# Reading a Helical Binder Against a Leptospira Anti-Sigma Factor Antagonist

What does this site ask of a binder? The target is an anti-sigma factor antagonist from Leptospira. Its surface here is mixed: an aromatic residue (Y12), acids (E13, D45, E51), small polar serines (S46, S47) and a greasy strip (L74, V78, L81). A binder must satisfy all of these at once.

Every structure and every outcome below is computed, not measured; the verdicts come from modelled complexes and how favorable their interfaces look.

Target sequence: MKIIVNESDLTYEGLSDFHRKITELIDKTEIDLLLDFHKISMTLDSSTIGELMKFHSLMKAKHLTLRLINVNKLTRTVFRLNKLDSILAFEDSIPS

Starting binder, the first working design: SKEELEAEIRRIRREIDRIFFAQERLRGAGVSERNRRAYERLSARDRALMLRLMAVVEELENQ

Modelled complex:
């Protein structure tokens, strides 16, 4: 199941709704969830990273994987430095 | 020095934590243009600190 992340999802006004939307999808899903960051040019902030870790934990509890695609290099480097790259599954693209 | 770089990493991580909770408080406050500006300033500082963290860790790895 693939979800395209918009910049509006990560804003002051949007983050709570994004949390609710994704956690509801995680609750119902029987397959891996893919978050596509191709529209996101800025490095993710800590609030967004914290949400991704919550989503990861929820998916892991169901024995499923949260996959992140098209995350820019700078953000991936930040994740590596925080030792999060071994926890979150980063991919450049997903064949379908 | 290695010790100075490690101390800087700890300082940066603490400040990132403070920003995270400040942003949480702003999301819990009523929506306003003032609060949006404060949130976005914190977001920009958070991203800048993460870039600084990357630079400090890279320097430490070169020790």
């Amino acid at each position: 199941m693939k979800i395209i992340v918009n910049e509006s999802d990560l804003t002051y006004e949007g983050l709570s709704d994004f949390h609710r939307k994704i956690t509801e999808l995680i609750d119902k899903t029987e397959i891996d969830l893919l978050l596509d960051f191709h529209k996101i040019s800025m490095t993710l902030d800590s609030s967004t990273i914290g949400e991704l870790m919550k989503f990861h934990s929820l998916m892991k509890a169901k024995h499923l994987t949260l996959r992140l695609i098209n995350v820019n290099k700078l953000t991936r480097t930040v994740f590596r430095l925080n030792k999060l790259d071994s926890i979150l599954a980063f991919e450049d693209s997903i064949p379908s | 020095s290695k010790e100075e770089l490690e101390a800087e990493i700890r300082r940066i991580r603490r400040e990132i934590d403070r920003i995270f909770f400040a942003q949480e408080r702003l999301r819990g406050a009523g929506v306003s243009e003032r609060n949006r500006r404060a949130y976005e300033r914190l977001s920009a500082r958070d991203r800048a600190l993460m870039l600084r963290l990357m630079a400090v860790v890279e320097e430490l790895e070169n020790q």

Mutated positions are always the binder's; the residues they touch are the target's.

## Step 1: I to V at position 16, L to I at position 26, E to D at position 40

Q: I16 grazes the target's S46, L26 makes a backbone hydrogen bond to Y12, and E40 has no steady contact. Had the designers chosen these three mutations, would the binder be predicted to hold the target more firmly?

A: No, less firmly, by prediction, so the working design stays. V16 still grazes S46, I26 now rests its side chain on Y12 without the backbone bond, and D40 brushes Y12. The lost bond may contribute, but the contacts don't settle which mutation matters.

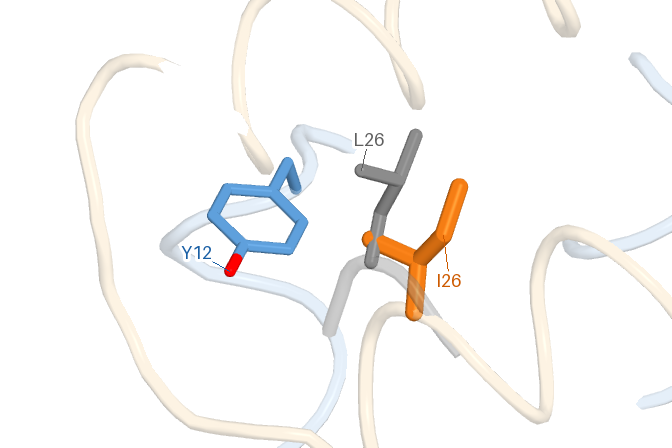
L to I at position 26, near the target's Y12; old side chain gray, new one orange, target residues blue. Here and below, any dashes link polar atoms that lie close in one sampled model; the description keeps to bonds found in a majority of the models.

## Step 2: Y to L at position 39, R to Q at position 47, M to W at position 54

Q: Y39 lies against the target's Y12, R47 covers M42, T43 and D45, and M54 sits on L74, T77 and L81. Are these mutations predicted to strengthen or weaken the complex?

A: They weaken it, and by a large predicted margin; the working design is kept. The model finds no dependable placement for the new side chains, so there are no new contacts to read. One plausible cost is the loss of an aromatic ring facing Y12, though the three changes came together.

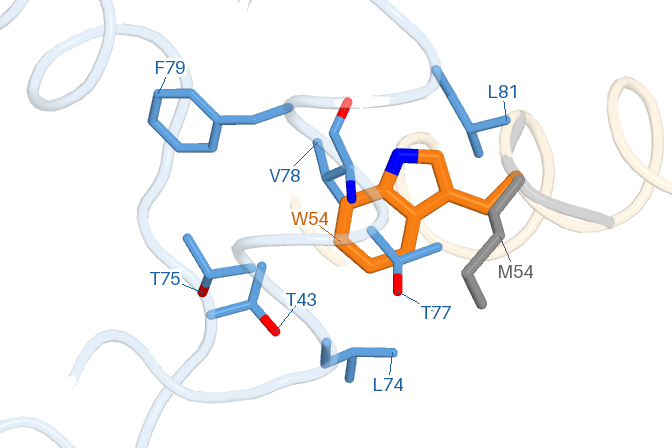
M to W at position 54, laid onto the earlier design's pose, with the target's T43, L74, T75, T77, V78, F79 and L81.

## Step 3: R to Q at position 27, Y to R at position 39, L to M at position 53

Q: R27 rests on the target's Y12 and L15 and hydrogen-bonds to S47, Y39 rests on Y12, and L53 grazes L81 and N82. Is this predicted to be a worse binder than the working design?

A: Yes, it is predicted to bind worse, and the working design is unchanged. The new side chains have no trustworthy placement. Position 39 again loses its aromatic ring beside Y12, which may be part of the cost.

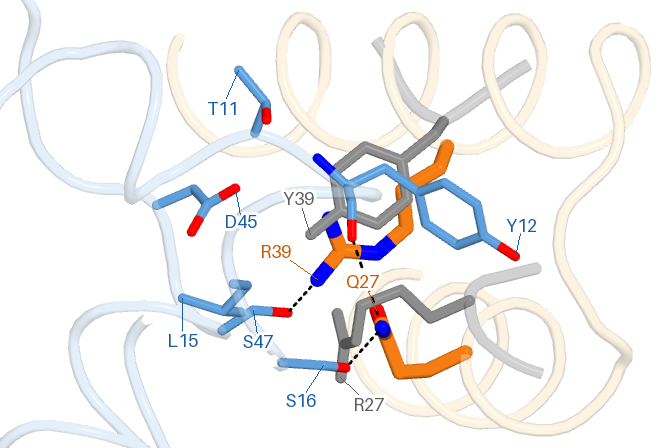
R to Q at position 27 and Y to R at position 39, with the target's T11, Y12, L15, S16, D45 and S47.

## Step 4: I to F at position 16, R to Q at position 47, L to E at position 53

Q: I16 grazes the target's S46, R47 covers M42, T43 and D45, and L53 grazes L81 and N82. Rate the trio as positive, negative or null for predicted affinity.

A: Null, most likely, so nothing is carried forward. Q47 hydrogen-bonds to the backbone of T43, E53 hydrogen-bonds to N82, and F16 grazes S46 and N82. F20 also reaches G50, while L26 loses its backbone bond to Y12 and D46 its packing against D45. Gains and losses may simply cancel.

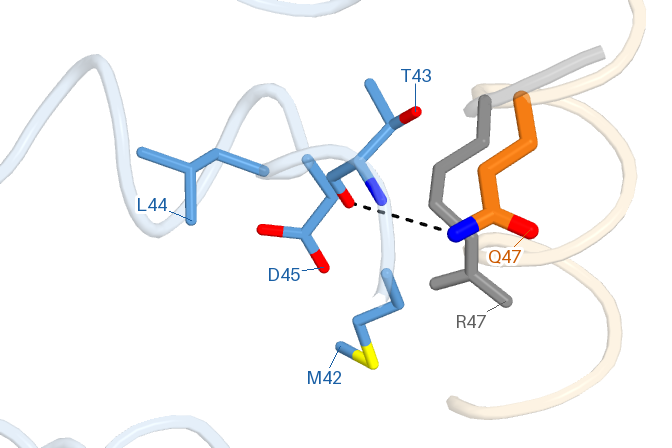
R to Q at position 47, with the target's M42, T43, L44 and D45.

## Step 5: I to V at position 16, Q to N at position 23, R to H at position 27

Q: I16 grazes the target's S46, Q23 hydrogen-bonds to S47, and R27 does the same while resting on Y12 and L15. Had the designers chosen these, would a firmer hold be predicted?

A: No, a less firm one is predicted; the working design stands. V16 still grazes S46, N23 only brushes S47, and H27 keeps Y12 and L15 but loses its bond to S47. M50 gains contact with S46, while D46 comes close to D45, a like charge. The shorter side chains at 23 and 27 plausibly reach less of the target.

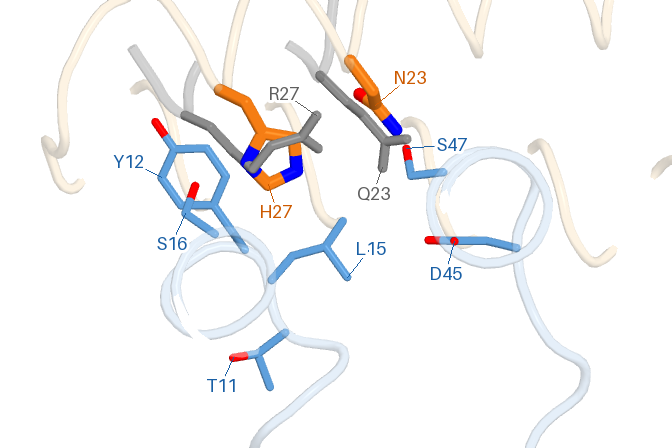
R to H at position 27 and Q to N at position 23, with the target's T11, Y12, L15, S16, D45 and S47.

## Step 6: E to R at position 40, L to Y at position 51

Q: E40 has no steady contact, and L51 sits on the target's L74. Is the pair predicted to strengthen or weaken the complex?

A: It weakens it, by prediction, and is not kept. R40 still touches nothing steadily, Y51 loses L74, and R47 no longer rests on D45. Tyrosine, bulkier and more polar than leucine, may suit this greasy spot poorly.

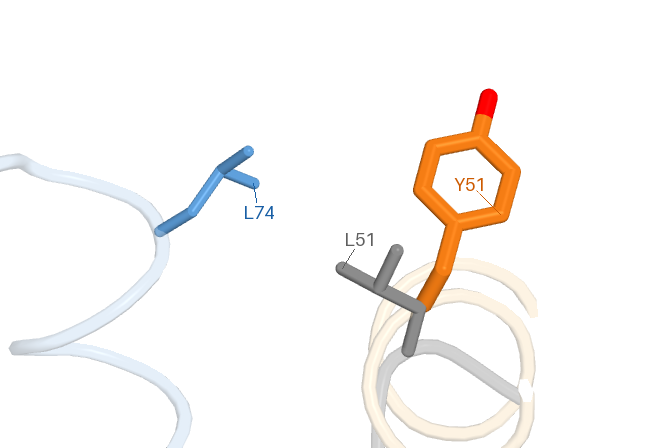
L to Y at position 51, with the target's L74.

## Step 7: L to D at position 26, E to V at position 61

Q: L26 makes its backbone hydrogen bond to the target's Y12, and E61 brushes R80. Is the binder predicted to be worse after these mutations than the working design?

A: Yes, far worse in the prediction, so the working design remains. Neither new side chain has a reliable modelled position. Aspartate puts a charge where a greasy side chain was, which may disturb the contact with Y12, but the change at 61 cannot be ruled out.

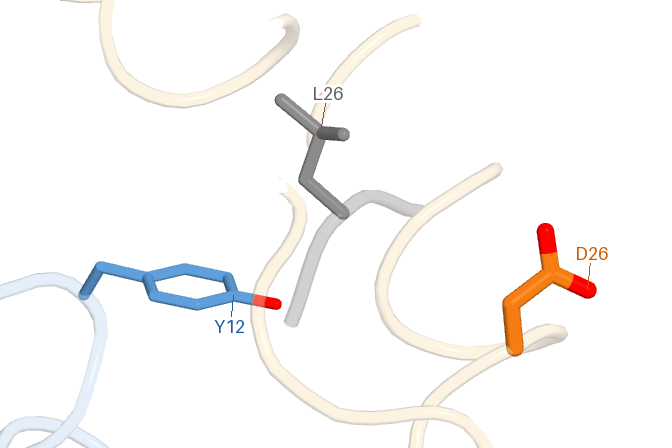
L to D at position 26, laid onto the earlier design's pose, with the target's Y12.

## Step 8: Y to W at position 39, M to I at position 50, M to V at position 54

Q: Y39 lies on the target's Y12, M50 touches D45, I49 and V78, and M54 covers L74, T77 and L81. Rate the trio as positive, negative or null for predicted affinity.

A: Positive, most likely, and all three mutations enter the working design. W39 spans Y12, L15 and S47; I50 touches T43 and D45; V54 keeps L74 and T77. R27 trades its contacts with Y12 and S47 for a salt bridge to E51, though it also nears K54, a like charge, and D46 no longer packs against D45. Tryptophan's larger aromatic surface probably helps, but no single change is isolated.

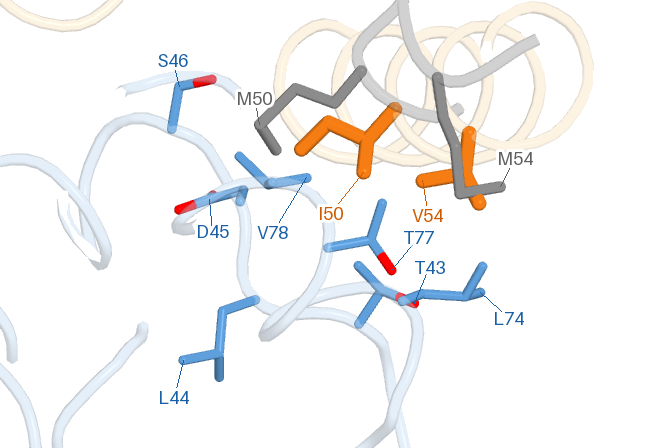
M to I at position 50 and M to V at position 54, with the target's T43, L44, D45, S46, L74, T77 and V78.

## Step 9: F to Q at position 21, Q to M at position 23

Q: F21 has no steady contact, and Q23 hydrogen-bonds to the target's S47. Had the designers chosen this pair, would a firmer hold be predicted?

A: Yes, a firmer one is predicted, and both mutations are carried forward. Yet Q21 still touches nothing steadily, M23 only skims D45 and S47, and D46 now sits close to the like-charged D45. These contacts don't explain the gain.

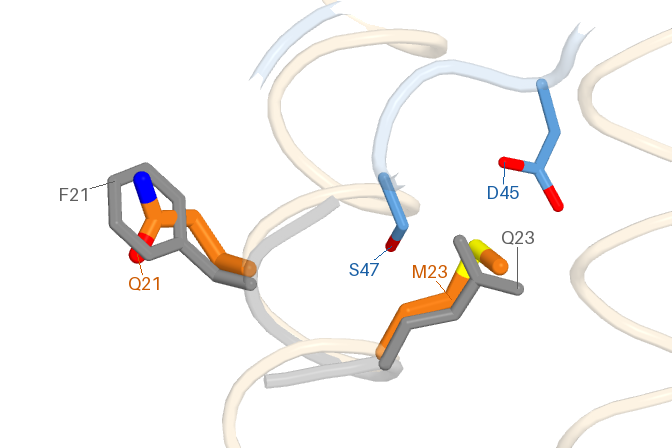
Q to M at position 23 and F to Q at position 21, with the target's D45 and S47.

## Step 10: V to I at position 31, W to M at position 39, R to F at position 47

Q: V31 rests on the target's Y12, W39 spans Y12, L15 and S47, and R47 covers M42, T43 and D45. Is the trio predicted to strengthen or weaken the complex?

A: It weakens it greatly, by prediction, and the working design holds. The modelled positions of the new side chains can't be trusted. Methionine lacks tryptophan's aromatic ring, a likely loss at position 39, though not a proven cause.

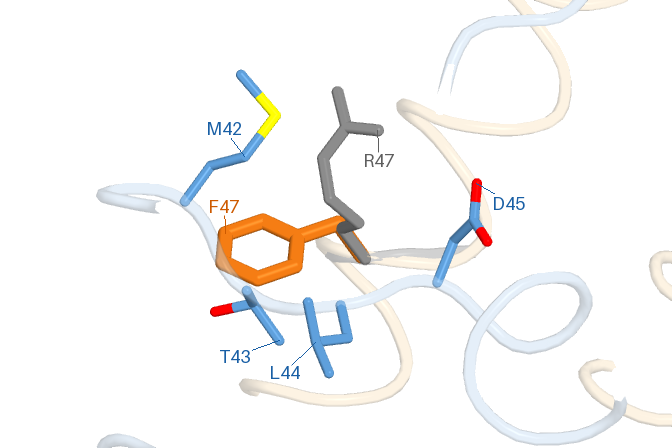
R to F at position 47, laid onto the earlier design's pose, with the target's M42, T43, L44 and D45.

## Step 11: F to E at position 20, L to H at position 51, E to D at position 61

Q: F20 lies on the target's S46 and S47, L51 on L74, and E61 forms a salt bridge with R80. Is this predicted to be a worse binder than the working design?

A: Yes, it is predicted to bind worse and is left behind. E20 keeps only S46, H51 keeps L74 and adds a hydrogen bond to T43, and D61 loses R80. Aspartate is shorter than glutamate, which may be why that salt bridge goes.

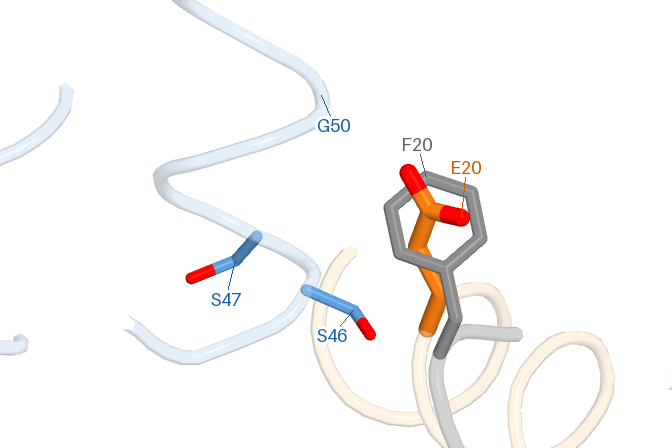
F to E at position 20, with the target's S46, S47 and G50.

## Step 12: D to N at position 46, I to H at position 50, L to V at position 51

Q: D46 hydrogen-bonds to the target's S46, side chain and backbone, but sits near the like-charged D45. I50 touches D45, and L51 touches L74. Rate the trio as positive, negative or null for predicted affinity.

A: Positive, most likely, and the trio joins the working design. N46 keeps both bonds to S46 and rests on D45, H50 hydrogen-bonds to S46 and touches V78, and V51 keeps L74. M23 now sits firmly on D45. Removing a negative charge beside D45 is a plausible benefit, shared with two other changes.

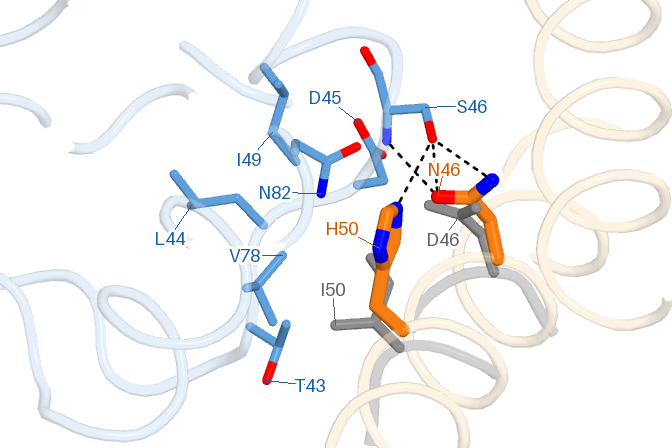
I to H at position 50 and D to N at position 46, with the target's T43, L44, D45, S46, I49, V78 and N82.

## Step 13: F to Y at position 20, N to H at position 46, R to M at position 47

Q: F20 lies on the target's S46 and S47, N46 rests on D45 and bonds twice to S46, and R47 covers M42, T43, L44 and D45. Had the designers chosen these, would a firmer hold be predicted?

A: No, a far weaker one is predicted, so the working design stays. No new side chain is placed with confidence. Methionine gives up arginine's positive charge near D45, one possible cost among three changes.

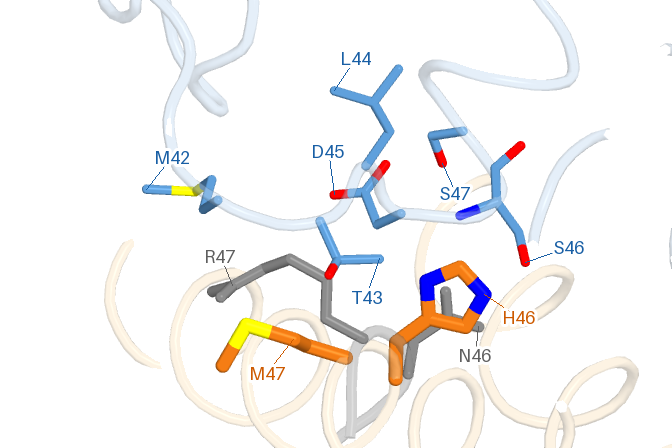
R to M at position 47 and N to H at position 46, laid onto the earlier design's pose, with the target's M42, T43, L44, D45, S46 and S47.

## Step 14: N to Q at position 35, W to V at position 39, V to T at position 54

Q: N35 rests on the target's Y12, W39 on Y12, L15 and S47, and V54 on L74, T77 and L81. Is the trio predicted to strengthen or weaken the complex?

A: It weakens it, with a large predicted loss, and is dropped. The model gives no dependable contacts for the replacements. Valine is small and not aromatic, so it probably cannot replace W39's broad coverage.

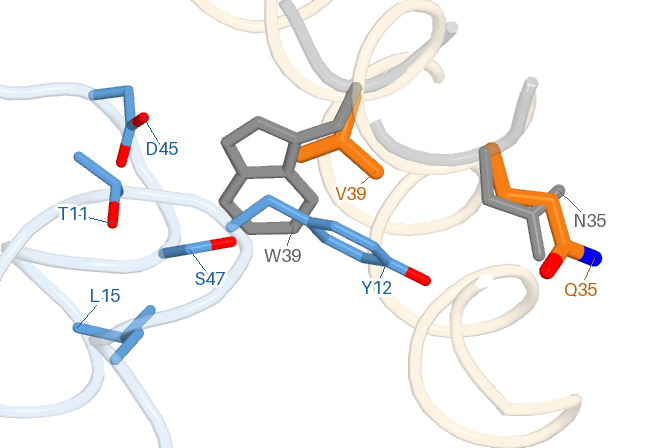
W to V at position 39 and N to Q at position 35, laid onto the earlier design's pose, with the target's T11, Y12, L15, D45 and S47.

## Step 15: S to R at position 43, R to N at position 47, H to Y at position 50

Q: S43 hydrogen-bonds to the target's D45, R47 covers M42, T43, L44 and D45, and H50 bonds to S46 and touches V78. Is this predicted to be a worse binder than the working design?

A: Yes, far worse by prediction, and the working design is untouched. R43 rests on D45 and bonds to the backbone of L10, and Y50 keeps S46 while covering T43, D45, I49 and V78. But N47 only skims T43, and V54 loses L81. Asparagine's short, uncharged side chain may leave arginine's patch poorly covered.

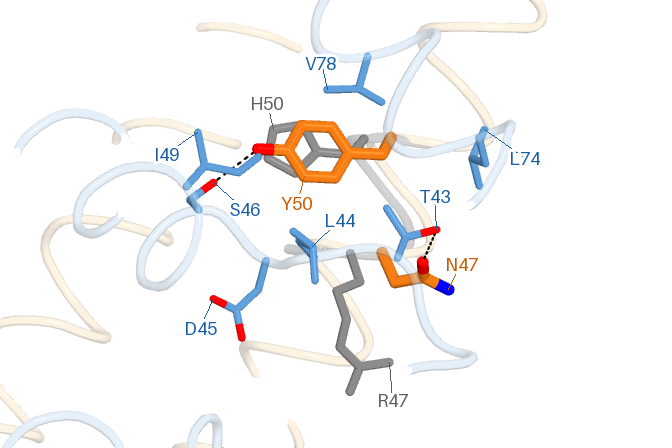
H to Y at position 50 and R to N at position 47, with the target's T43, L44, D45, S46, I49, L74 and V78.

## Step 16: S to Q at position 43, R to H at position 47, E to Y at position 61

Q: S43 hydrogen-bonds to the target's D45, R47 covers M42, T43, L44 and D45, and E61 brushes R80. Rate the trio as positive, negative or null for predicted affinity.

A: Negative, most likely, and strongly so; nothing is kept. The replacements have no reliable modelled contacts. Histidine is shorter than arginine and less surely charged, which may hurt near D45, though the trio can't be untangled.

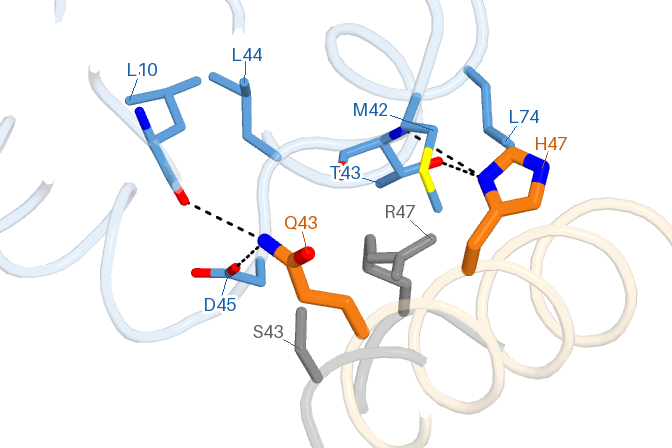
R to H at position 47 and S to Q at position 43, with the target's L10, M42, T43, L44, D45 and L74.

## Step 17: E to S at position 24, N to D at position 46, E to V at position 61

Q: E24 hydrogen-bonds to the target's S47, N46 rests on D45 and bonds twice to S46, and E61 brushes R80. Had the designers chosen these, would a firmer hold be predicted?

A: No, a less firm one is predicted, and the working design stays as it was. S24 and V61 touch nothing steadily. D46 keeps both bonds to S46 and lies on D45 and S46, but R13 loses its bond to the backbone of L81, M23 its contact with D45, and H50 its bond to S46. Restoring a negative charge beside D45 may contribute.

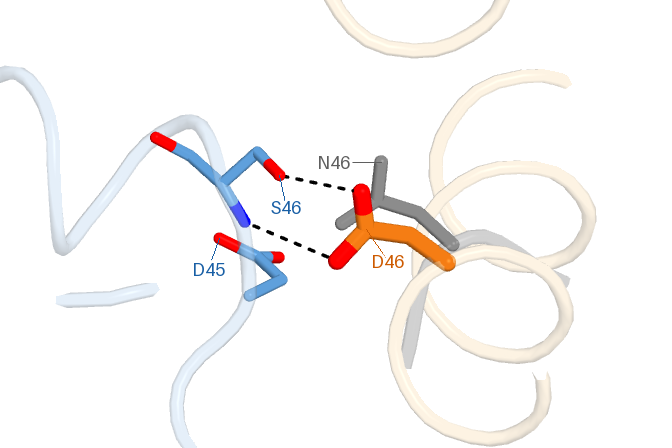
N to D at position 46, with the target's D45 and S46.

## The best design overall

The best design is the one reached at step 12, predicted to bind far better than the start. It carries Q21, M23, W39, N46, H50, V51 and V54.

Final sequence: SKEELEAEIRRIRREIDRIFQAMERLRGAGVSERNRRAWERLSARNRALHVRLVAVVEELENQ

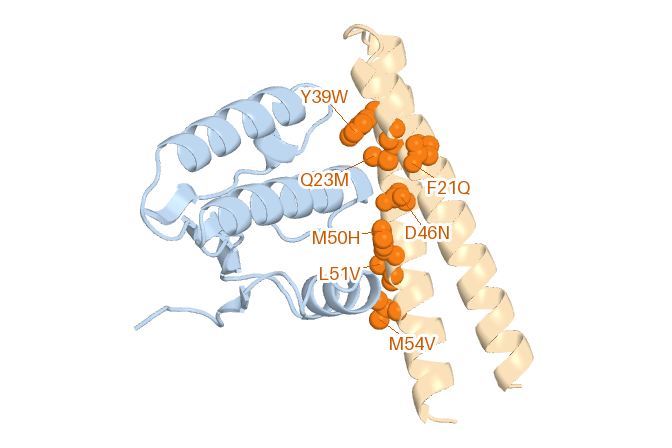
The whole final complex, target pale blue and binder pale orange, with side chains that differ from the start as orange spheres.

## What does this target want from a binder?

The predictions favor a large aromatic at position 39, against Y12, L15 and S47. Tryptophan appears in a winning set, while leucine, arginine, methionine and valine all appear in losing ones.

They favor arginine at position 47, over M42 to D45. Glutamine passes once without harm, but phenylalanine, methionine, asparagine and histidine all come with large losses. Arginine at 27 also looks worth keeping, for its salt bridge to E51; glutamine and histidine there accompany losses.

Beside D45 and S46, they favor an uncharged polar residue at 46: asparagine keeps the bonds to S46 without aspartate's negative charge. Serine at 43 is best left alone, since arginine and glutamine both arrive with large losses.

Along L74, T77 and L81, modest greasy side chains suit positions 51, 54 and 57. Valine serves at all three, whereas tyrosine at 51 loses L74.

What should be avoided? Chiefly, stripping the aromatic from 39, shortening 47, or adding negative charge near D45. Most mutations were tried in groups, so these are leanings, not proofs, and only experiment can show whether any of these designs binds.